Mutating a minibinder against BolA-like protein 1

The target is BolA-like protein 1 from the Colletotrichum spaethianum species complex, possibly a single domain of it: MSSATPVEDAIRTKVTAAFSPTTLEIYNDSHLHSHHKAMAGSTSKETHFRLVITSEAFKSKMQSARHRMVYALLREEMAREGGIHALQLKTLTPEEEERQKAKKAAEAQSSEDSA

The starting design is a 94-residue minibinder: DDDDDDDDDDEEEKEKLEKEYEKARKKLKKVFLELVLQPEPDLEKAREIKYYMKKYLRLAKKLSKPYGSEAKYIRPAVINALGNSPENREILLQ

In silico complex, binder last:
Amino acid sequence: MSSATPVEDAIRTKVTAAFSPTTLEIYNDSHLHSHHKAMAGSTSKETHFRLVITSEAFKSKMQSARHRMVYALLREEMAREGGIHALQLKTLTPEEEERQKAKKAAEAQSSEDSA
Amino acid sequence: DDDDDDDDDDEEEKEKLEKEYEKARKKLKKVFLELVLQPEPDLEKAREIKYYMKKYLRLAKKLSKPYGSEAKYIRPAVINALGNSPENREILLQ
Repeated sequence: MSSATPVEDAIRTKVTAAFSPTTLEIYNDSHLHSHHKAMAGSTSKETHFRLVITSEAFKSKMQSARHRMVYALLREEMAREGGIHALQLKTLTPEEEERQKAKKAAEAQSSEDSA
Repeated sequence: DDDDDDDDDDEEEKEKLEKEYEKARKKLKKVFLELVLQPEPDLEKAREIKYYMKKYLRLAKKLSKPYGSEAKYIRPAVINALGNSPENREILLQ
């Protein structure tokens, strides 16, 4: 019948079909921002998302173009009532992802030396 | 006199604020989607987003709703759509 996470499922399905990502991380942060859920009577549990998408489809595209591709893909989910209210995007090529991992590893090693 | 309870004003004011909050939230969402979906940067729409975000956040605070989360998500998206320049960041960082 219906999924417990219909918006997350739609994101995963659409992003996978459109970008064939090598990395897809979907974070539902809605519970972190709904301090008065019981008072508001809201049943929406899928309003705030962070996506990390790594795909060759982003090669040679500026961040604004990459993000517009994702917003256009998810326009229905963002426009409808009770859908995505806030969407944060991190869009990478596989090469960019490798560079960030190397940079993060170097920072972690430096922090370990400070201990 | 002997009456000690007048809660009706609070409920009427809260209902009015709830209506204003929903109107501001819907308008903010509409302008935001228009900006991020169009291919050309539009500084006037970005200023509109700043205006309605301020209104939305003020009303959210009065209604004890989560009021900081949308700005955390909307500002980076708008900056990315406009281009990451000092002028564009200034529009939205205050």

On the binder's first helix, Leu33, Val36 and Leu37 lie against the target helix running through Tyr71 to Ala79, while Lys29 hydrogen-bonds to the target's Met78 backbone. On the third helix, Ser69 and Tyr73 meet the target's His33 and His48, and Asn80 reaches its Gln63, Ser64 and His67. Every structure and binding effect here is computed, and nothing has been measured. Each variant is built on, and compared with, the incumbent, the best design so far.

1. What do K29L, Q38Y and E70R do together? Lys29 bonds to the target's Met78 backbone, while Gln38 and Glu70 graze its Arg68 and His85. Result: The variant ranks worse, with no reliable placement on the target. Leucine cannot make lysine's side-chain hydrogen bond, though any of the mutations could be responsible.

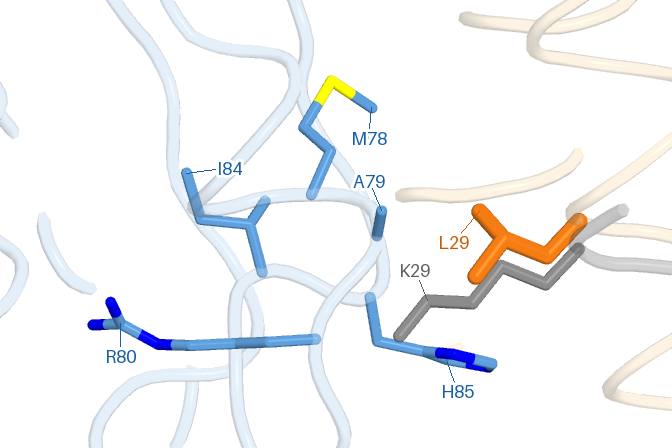
K29L overlaid on the earlier pose near the target's Met78 and Ile84, with the old side chain gray, the new one orange and target residues blue. Only one of the repeated predictions is pictured each time, with dashes for its possible hydrogen bonds; the discussion ignores those that don't recur across predictions.

2. How does E18R fare? Glu18, on the first helix, has no lasting target contact. Result: It is predicted to be advantageous and joins the incumbent. Arg18 makes no steady contact either, but Lys26 now meets the target's Glu81 and Lys29 adds a bond to its Ile84 backbone. The charge reversal presumably acts indirectly.

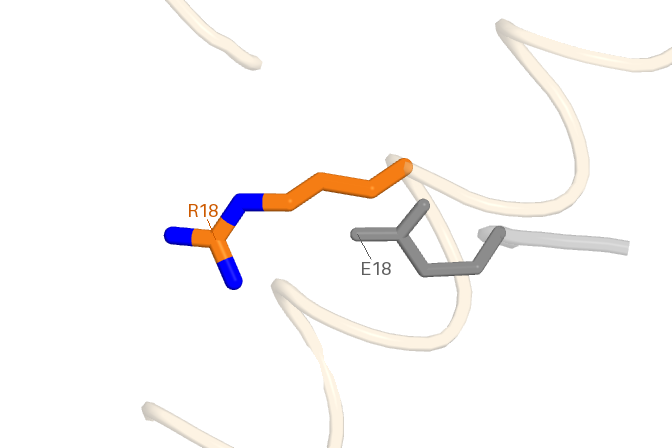
E18R, with no target residue near enough to draw.

3. What about P66K? Pro66, on the third helix, rests against the target's His33 and His35. Result: The mutation is expected to hurt. Lys66 keeps only His35, the binder shifts, and Leu37 loses the target's Tyr71, among other rearrangements. A long, charged side chain may sit poorly by these histidines.

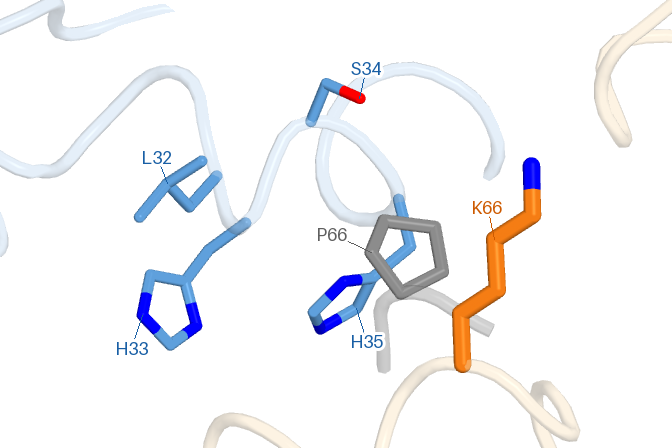
P66K beside the target's His33 and His35.

4. What happens with K29Q, F32L and L33F? Lys29 bonds to the target's Met78 and Ile84 backbones, Phe32 leans on its Tyr71, and Leu33 covers its Met78 and Ala79. Result: The set is predicted to be damaging, and the pose becomes uncertain. Removing a charge while resizing hydrophobic neighbors may spoil the fit.

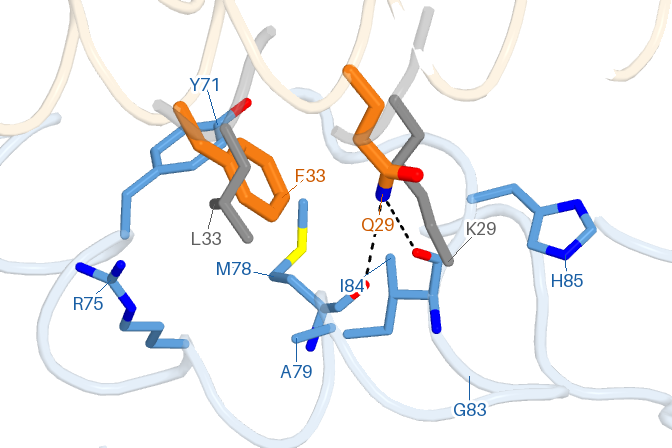
K29Q and L33F near the target's Tyr71, Met78 and Ala79.

5. And K29Q with L37Y and Y67R? Besides Lys29's backbone bonds, this alters Leu37, nestled against the target's Tyr71, Ala72 and Arg75, and Tyr67, which touches its His35. Result: The variant ranks far worse and has no dependable pose. Tyrosine may be too bulky at 37, but that mutation is not isolated.

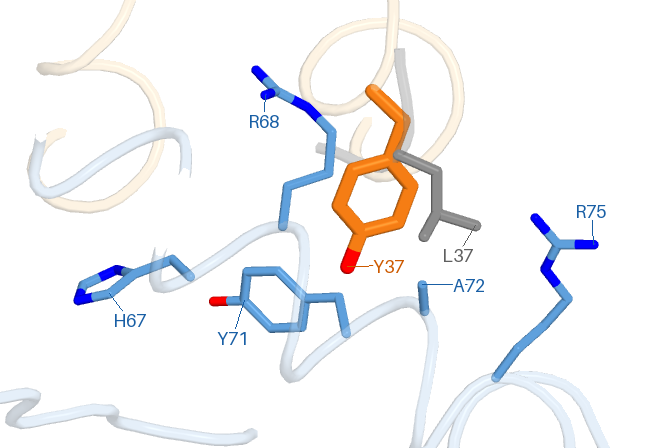
L37Y overlaid on the earlier pose by the target's Tyr71, Ala72 and Arg75.

6. What comes of K26N, A77F and A81V? Lys26 forms a salt bridge with the target's Glu81, while Ala77 and Ala81 skim its Tyr71 and Ser64. Result: These are expected to hurt, and no clear binding mode emerges. Losing the charge pair or crowding the third helix could explain it.

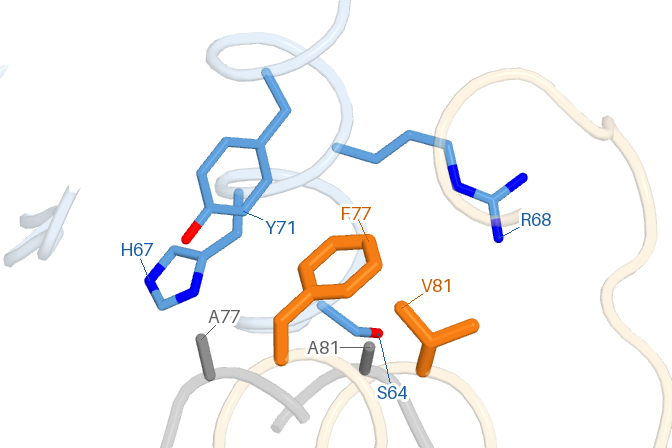
A77F and A81V near the target's Ser64, His67 and Tyr71.

7. How do P66K and A81S combine? Pro66 contacts the target's His33 and His35, and Ala81 just reaches its Ser64. Result: The pair is predicted to be severely damaging, with no settled pose. P66K already ranks worse alone, so this says little about serine by itself.

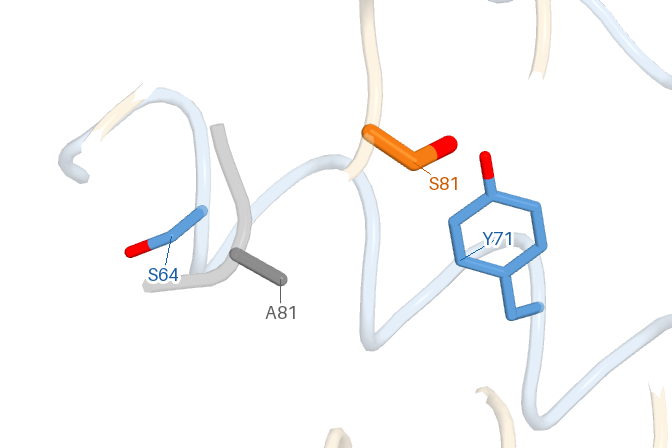
A81S overlaid on the earlier pose near the target's Ser64 and Tyr71.

8. What about L33S with P66I? Leu33 covers the target's Met78 and Ala79, and Pro66 adjoins its histidine loop. Result: This ranks far worse, and the binder cannot be placed confidently. Small, polar serine probably leaves the hydrophobic patch exposed, though isoleucine may contribute.

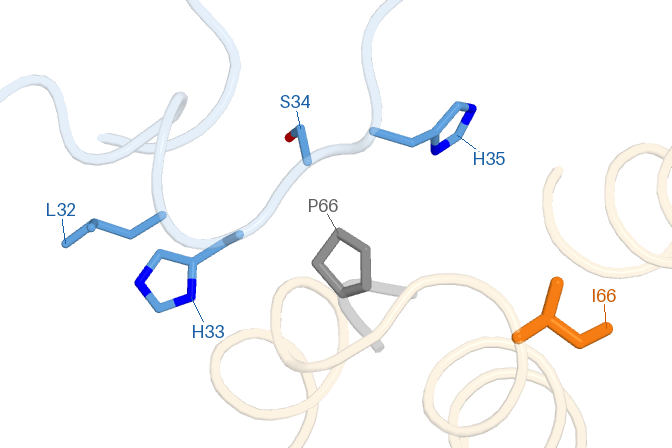
P66I overlaid on the earlier pose by the target's His33 and His35.

9. What do E22P and L33A do? Glu22 has no steady target contact, while Leu33 sits on the target's Met78 and Ala79. Result: They are expected to hurt badly, leaving the pose unresolved. Proline may disrupt the first helix, and alanine offers much less packing surface.

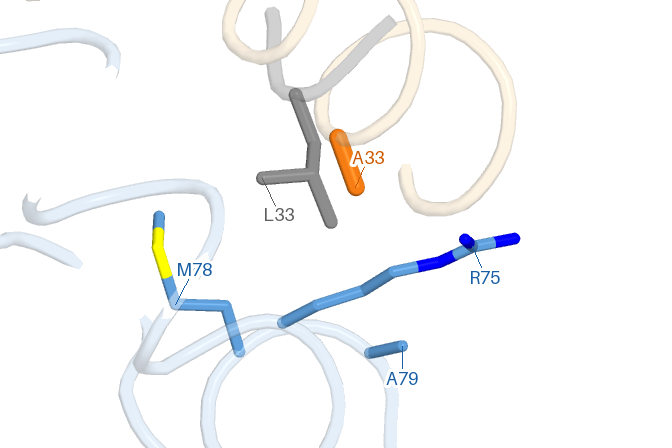
L33A facing the target's Arg75, Met78 and Ala79.

10. How about Q38K, A81S and N84Q? Loop residue Gln38 has a backbone-mediated bond to the target's Arg68, Ala81 grazes its Ser64, and Asn84 has no lasting contact. Result: The variant ranks far better and becomes the incumbent. Ser81 hydrogen-bonds to the target's His67 and Tyr71, Gln84 lies along its Gln63, Ser64 and His67, and Lys38 only brushes its Arg68. The pose shifts, bringing Asn80 to the target's Gln88 and Leu89 backbone as Ser69 loses contacts. An added hydroxyl and a longer amide plausibly suit this polar patch, but no mutation can be credited alone.

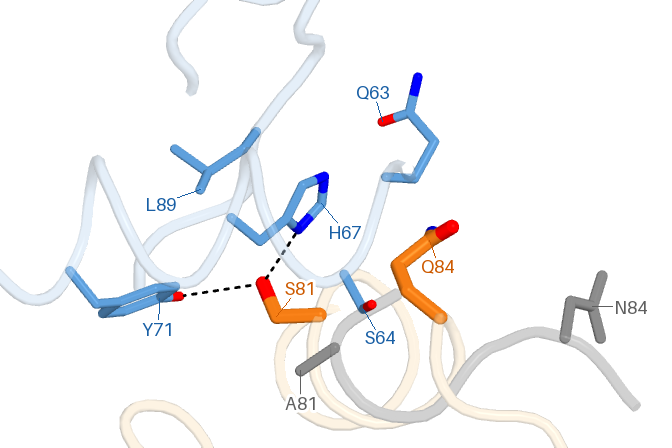
A81S and N84Q by the target's Gln63, Ser64, His67 and Tyr71, with the old binder overlaid on the new pose.

11. What does P39E change? Pro39, in a loop, lightly touches the target's Arg68. Result: It is predicted to be tolerated, and the incumbent stays. Glu39 lies against Arg68 but shows no salt bridge, so neighboring opposite charges apparently add little here.

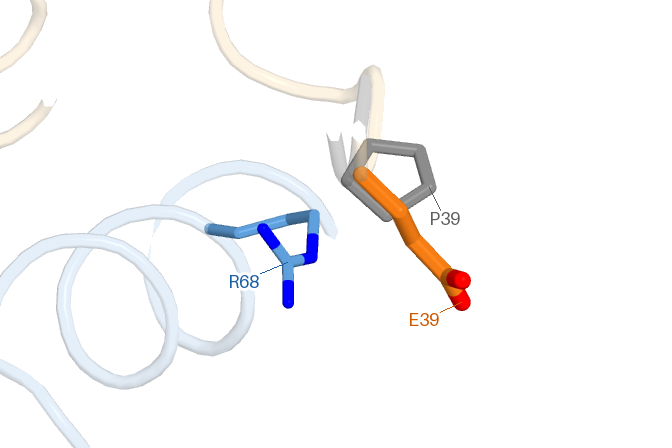
P39E beside the target's Arg68.

12. What follows from Y21F, L33Q and N80H? Tyr21 contacts the target's Ala38 and Met39, Leu33 its Met78 and Ala79, and Asn80 its Gln88 and Leu89 backbone. Result: The prediction is heavy damage, with no trustworthy pose. A polar group on the hydrophobic patch, or a ring replacing Asn80's amide, could be the cause.

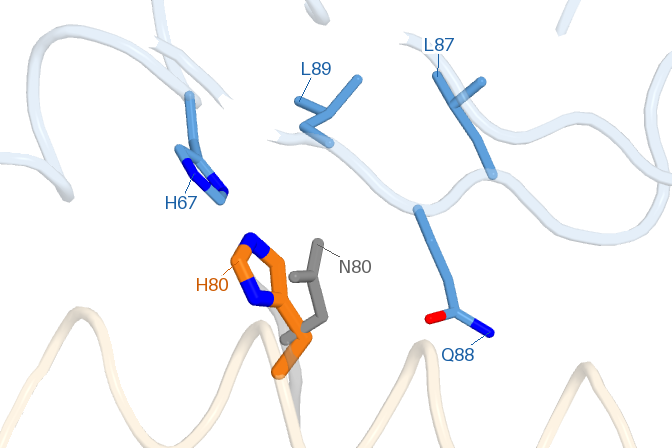
N80H overlaid on the earlier pose near the target's Gln88 and Leu89.

13. What about Y73F? Tyr73 sits among the target's Asp29, His33, His48 and Ala86, hydrogen-bonding to its Phe49 backbone. Result: The ranking is about the same, and tyrosine stays. Phe73 keeps that packing and also reaches the target's Phe49, Arg50, Leu87 and Gln88, while Asn80, Ser81 and Gln84 give up some contact. The ring seems to matter more than the hydroxyl.

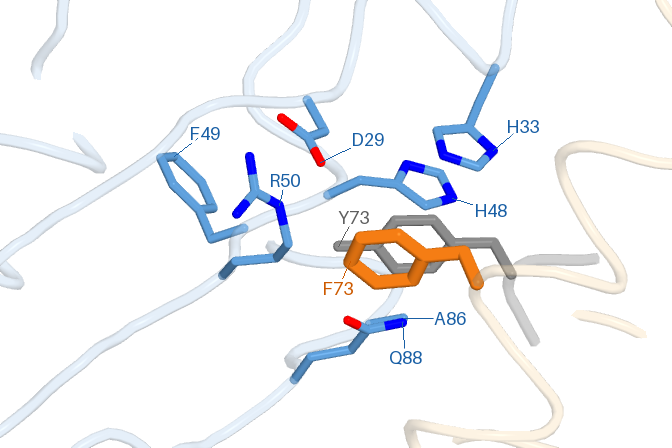
Y73F among the target's Asp29, His33, His48 and Ala86.

14. How do L63I, P66K and A77S fare? Loop residue Leu63 touches the target's Ala38, Pro66 its His35, and Ala77 its Gln88. Result: They rank far worse, without a convincing pose. Lys66 is again suspect, though the other mutations are untested alone.

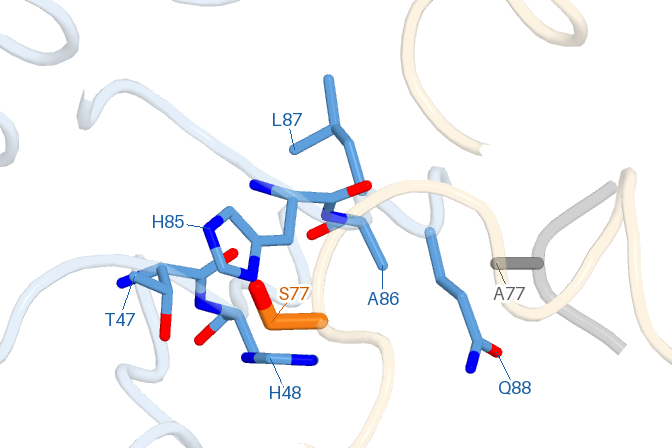
A77S overlaid on the earlier pose near the target's Ala86 and Gln88.

15. And D5E with P76E? Asp5 has no steady target contact, and Pro76, in the third helix, skims the target's Gln88. Result: The pair is expected to help and is carried forward. Neither glutamate gains a contact, but Leu33 picks up the target's Tyr71, Tyr67 its His35 and Glu70 its His33, while Ser81 loses packing against its Tyr71. Replacing proline may steady the helix, although the direct contacts offer no explanation.

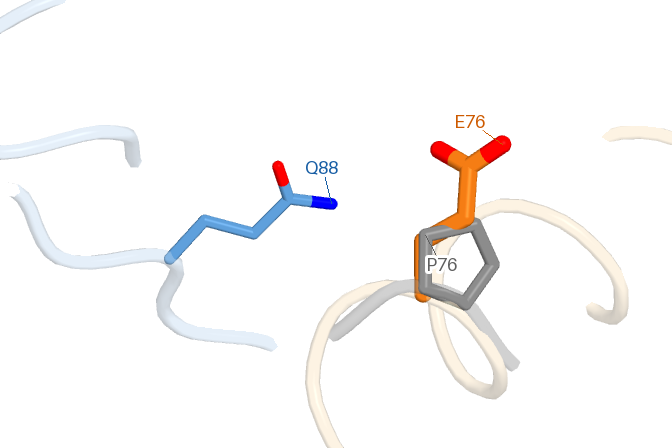
P76E near the target's Gln88.

16. What happens with L37Q and Y67S? Leu37 fits against the target's Tyr71, Ala72 and Arg75, and Tyr67 against its His35. Result: This is predicted to be very damaging, and the pose is no longer reliable. Both mutations trade nonpolar surface for polar groups, probably costing packing.

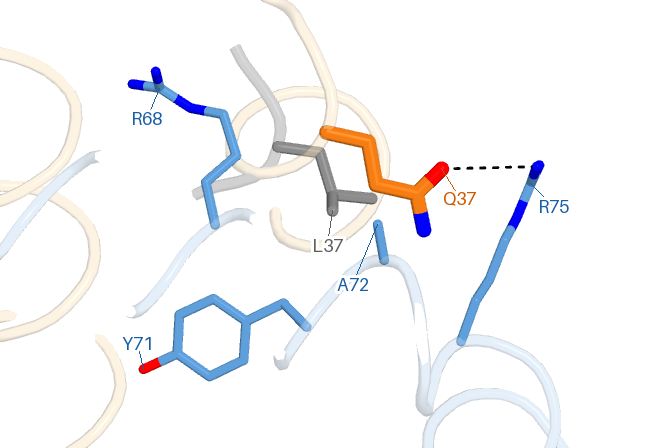
L37Q by the target's Tyr71, Ala72 and Arg75.

17. What do K38Q and P66G bring? Lys38 grazes the target's Arg68, and Pro66 rests on its His35. Result: They are predicted to be tolerated, leaving the incumbent in place. Gln38 still grazes Arg68, Gly66 skims the target's His35 and His36, and Tyr67 loses His35. Neither Lys38 nor the proline ring appears essential.

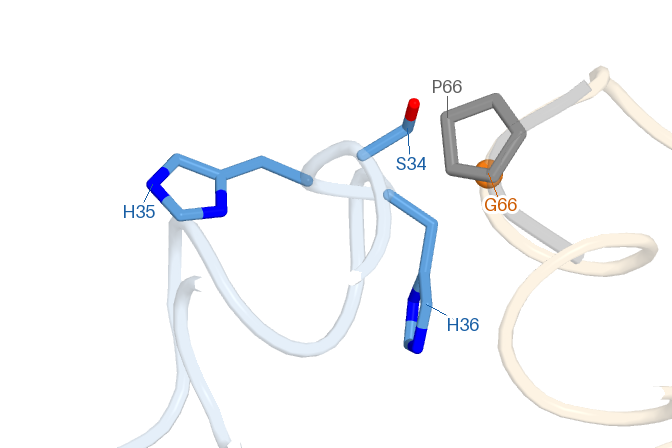
P66G near the target's His35 and His36.

18. What about S69N? Ser69 makes only faint contact with the target's Leu32 and His33. Result: The variant ranks about level and is not adopted. Asn69 just brushes His33, suggesting this position is now peripheral.

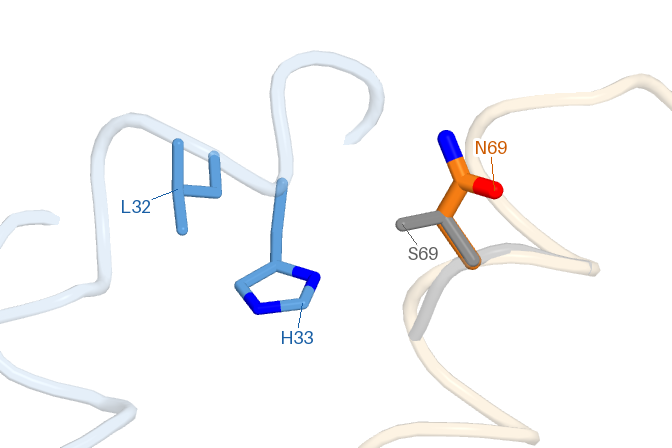
S69N beside the target's Leu32 and His33.

The best design carries D5E, E18R, Q38K, P76E, A81S and N84Q, ranks far better than the start, and has a confidently predicted interface: DDDDEDDDDDEEEKEKLRKEYEKARKKLKKVFLELVLKPEPDLEKAREIKYYMKKYLRLAKKLSKPYGSEAKYIREAVINSLGQSPENREILLQ

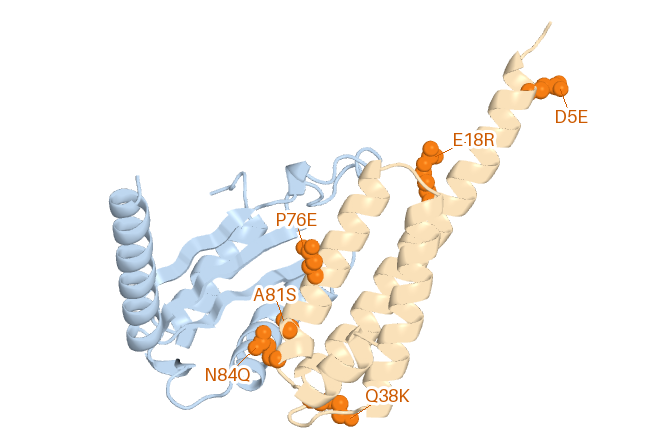
The final complex, with the target pale blue, the binder pale orange and the changed side chains as orange spheres.

For this target, the predictions favor a hydrophobic face on the binder's first helix. Phe32, Leu33, Val36 and Leu37 cover the target's Tyr71, Ala72, Arg75, Met78 and Ala79. Alongside them, Lys26 pairs with the target's Glu81 and Lys29 bonds to its backbone.

On the third helix, they favor an aromatic ring at 73, either tyrosine or phenylalanine, and neutral hydrogen-bonding side chains at 80, 81 and 84, facing the target's Leu89 backbone, His67 and Gln63. Glu70 adds hydrogen bonds to the target's His35, His36, His48 and His85. Away from close contact, arginine at 18 is favored, as are glutamates at 5 and 76 together, while positions 38, 39 and 69 allow some variation.

The clearest thing to avoid is lysine at 66. Every variant that replaces Lys29, Leu33 or Leu37 also ranks worse, so the predictions favor keeping them, with the caution that each was only changed alongside other residues.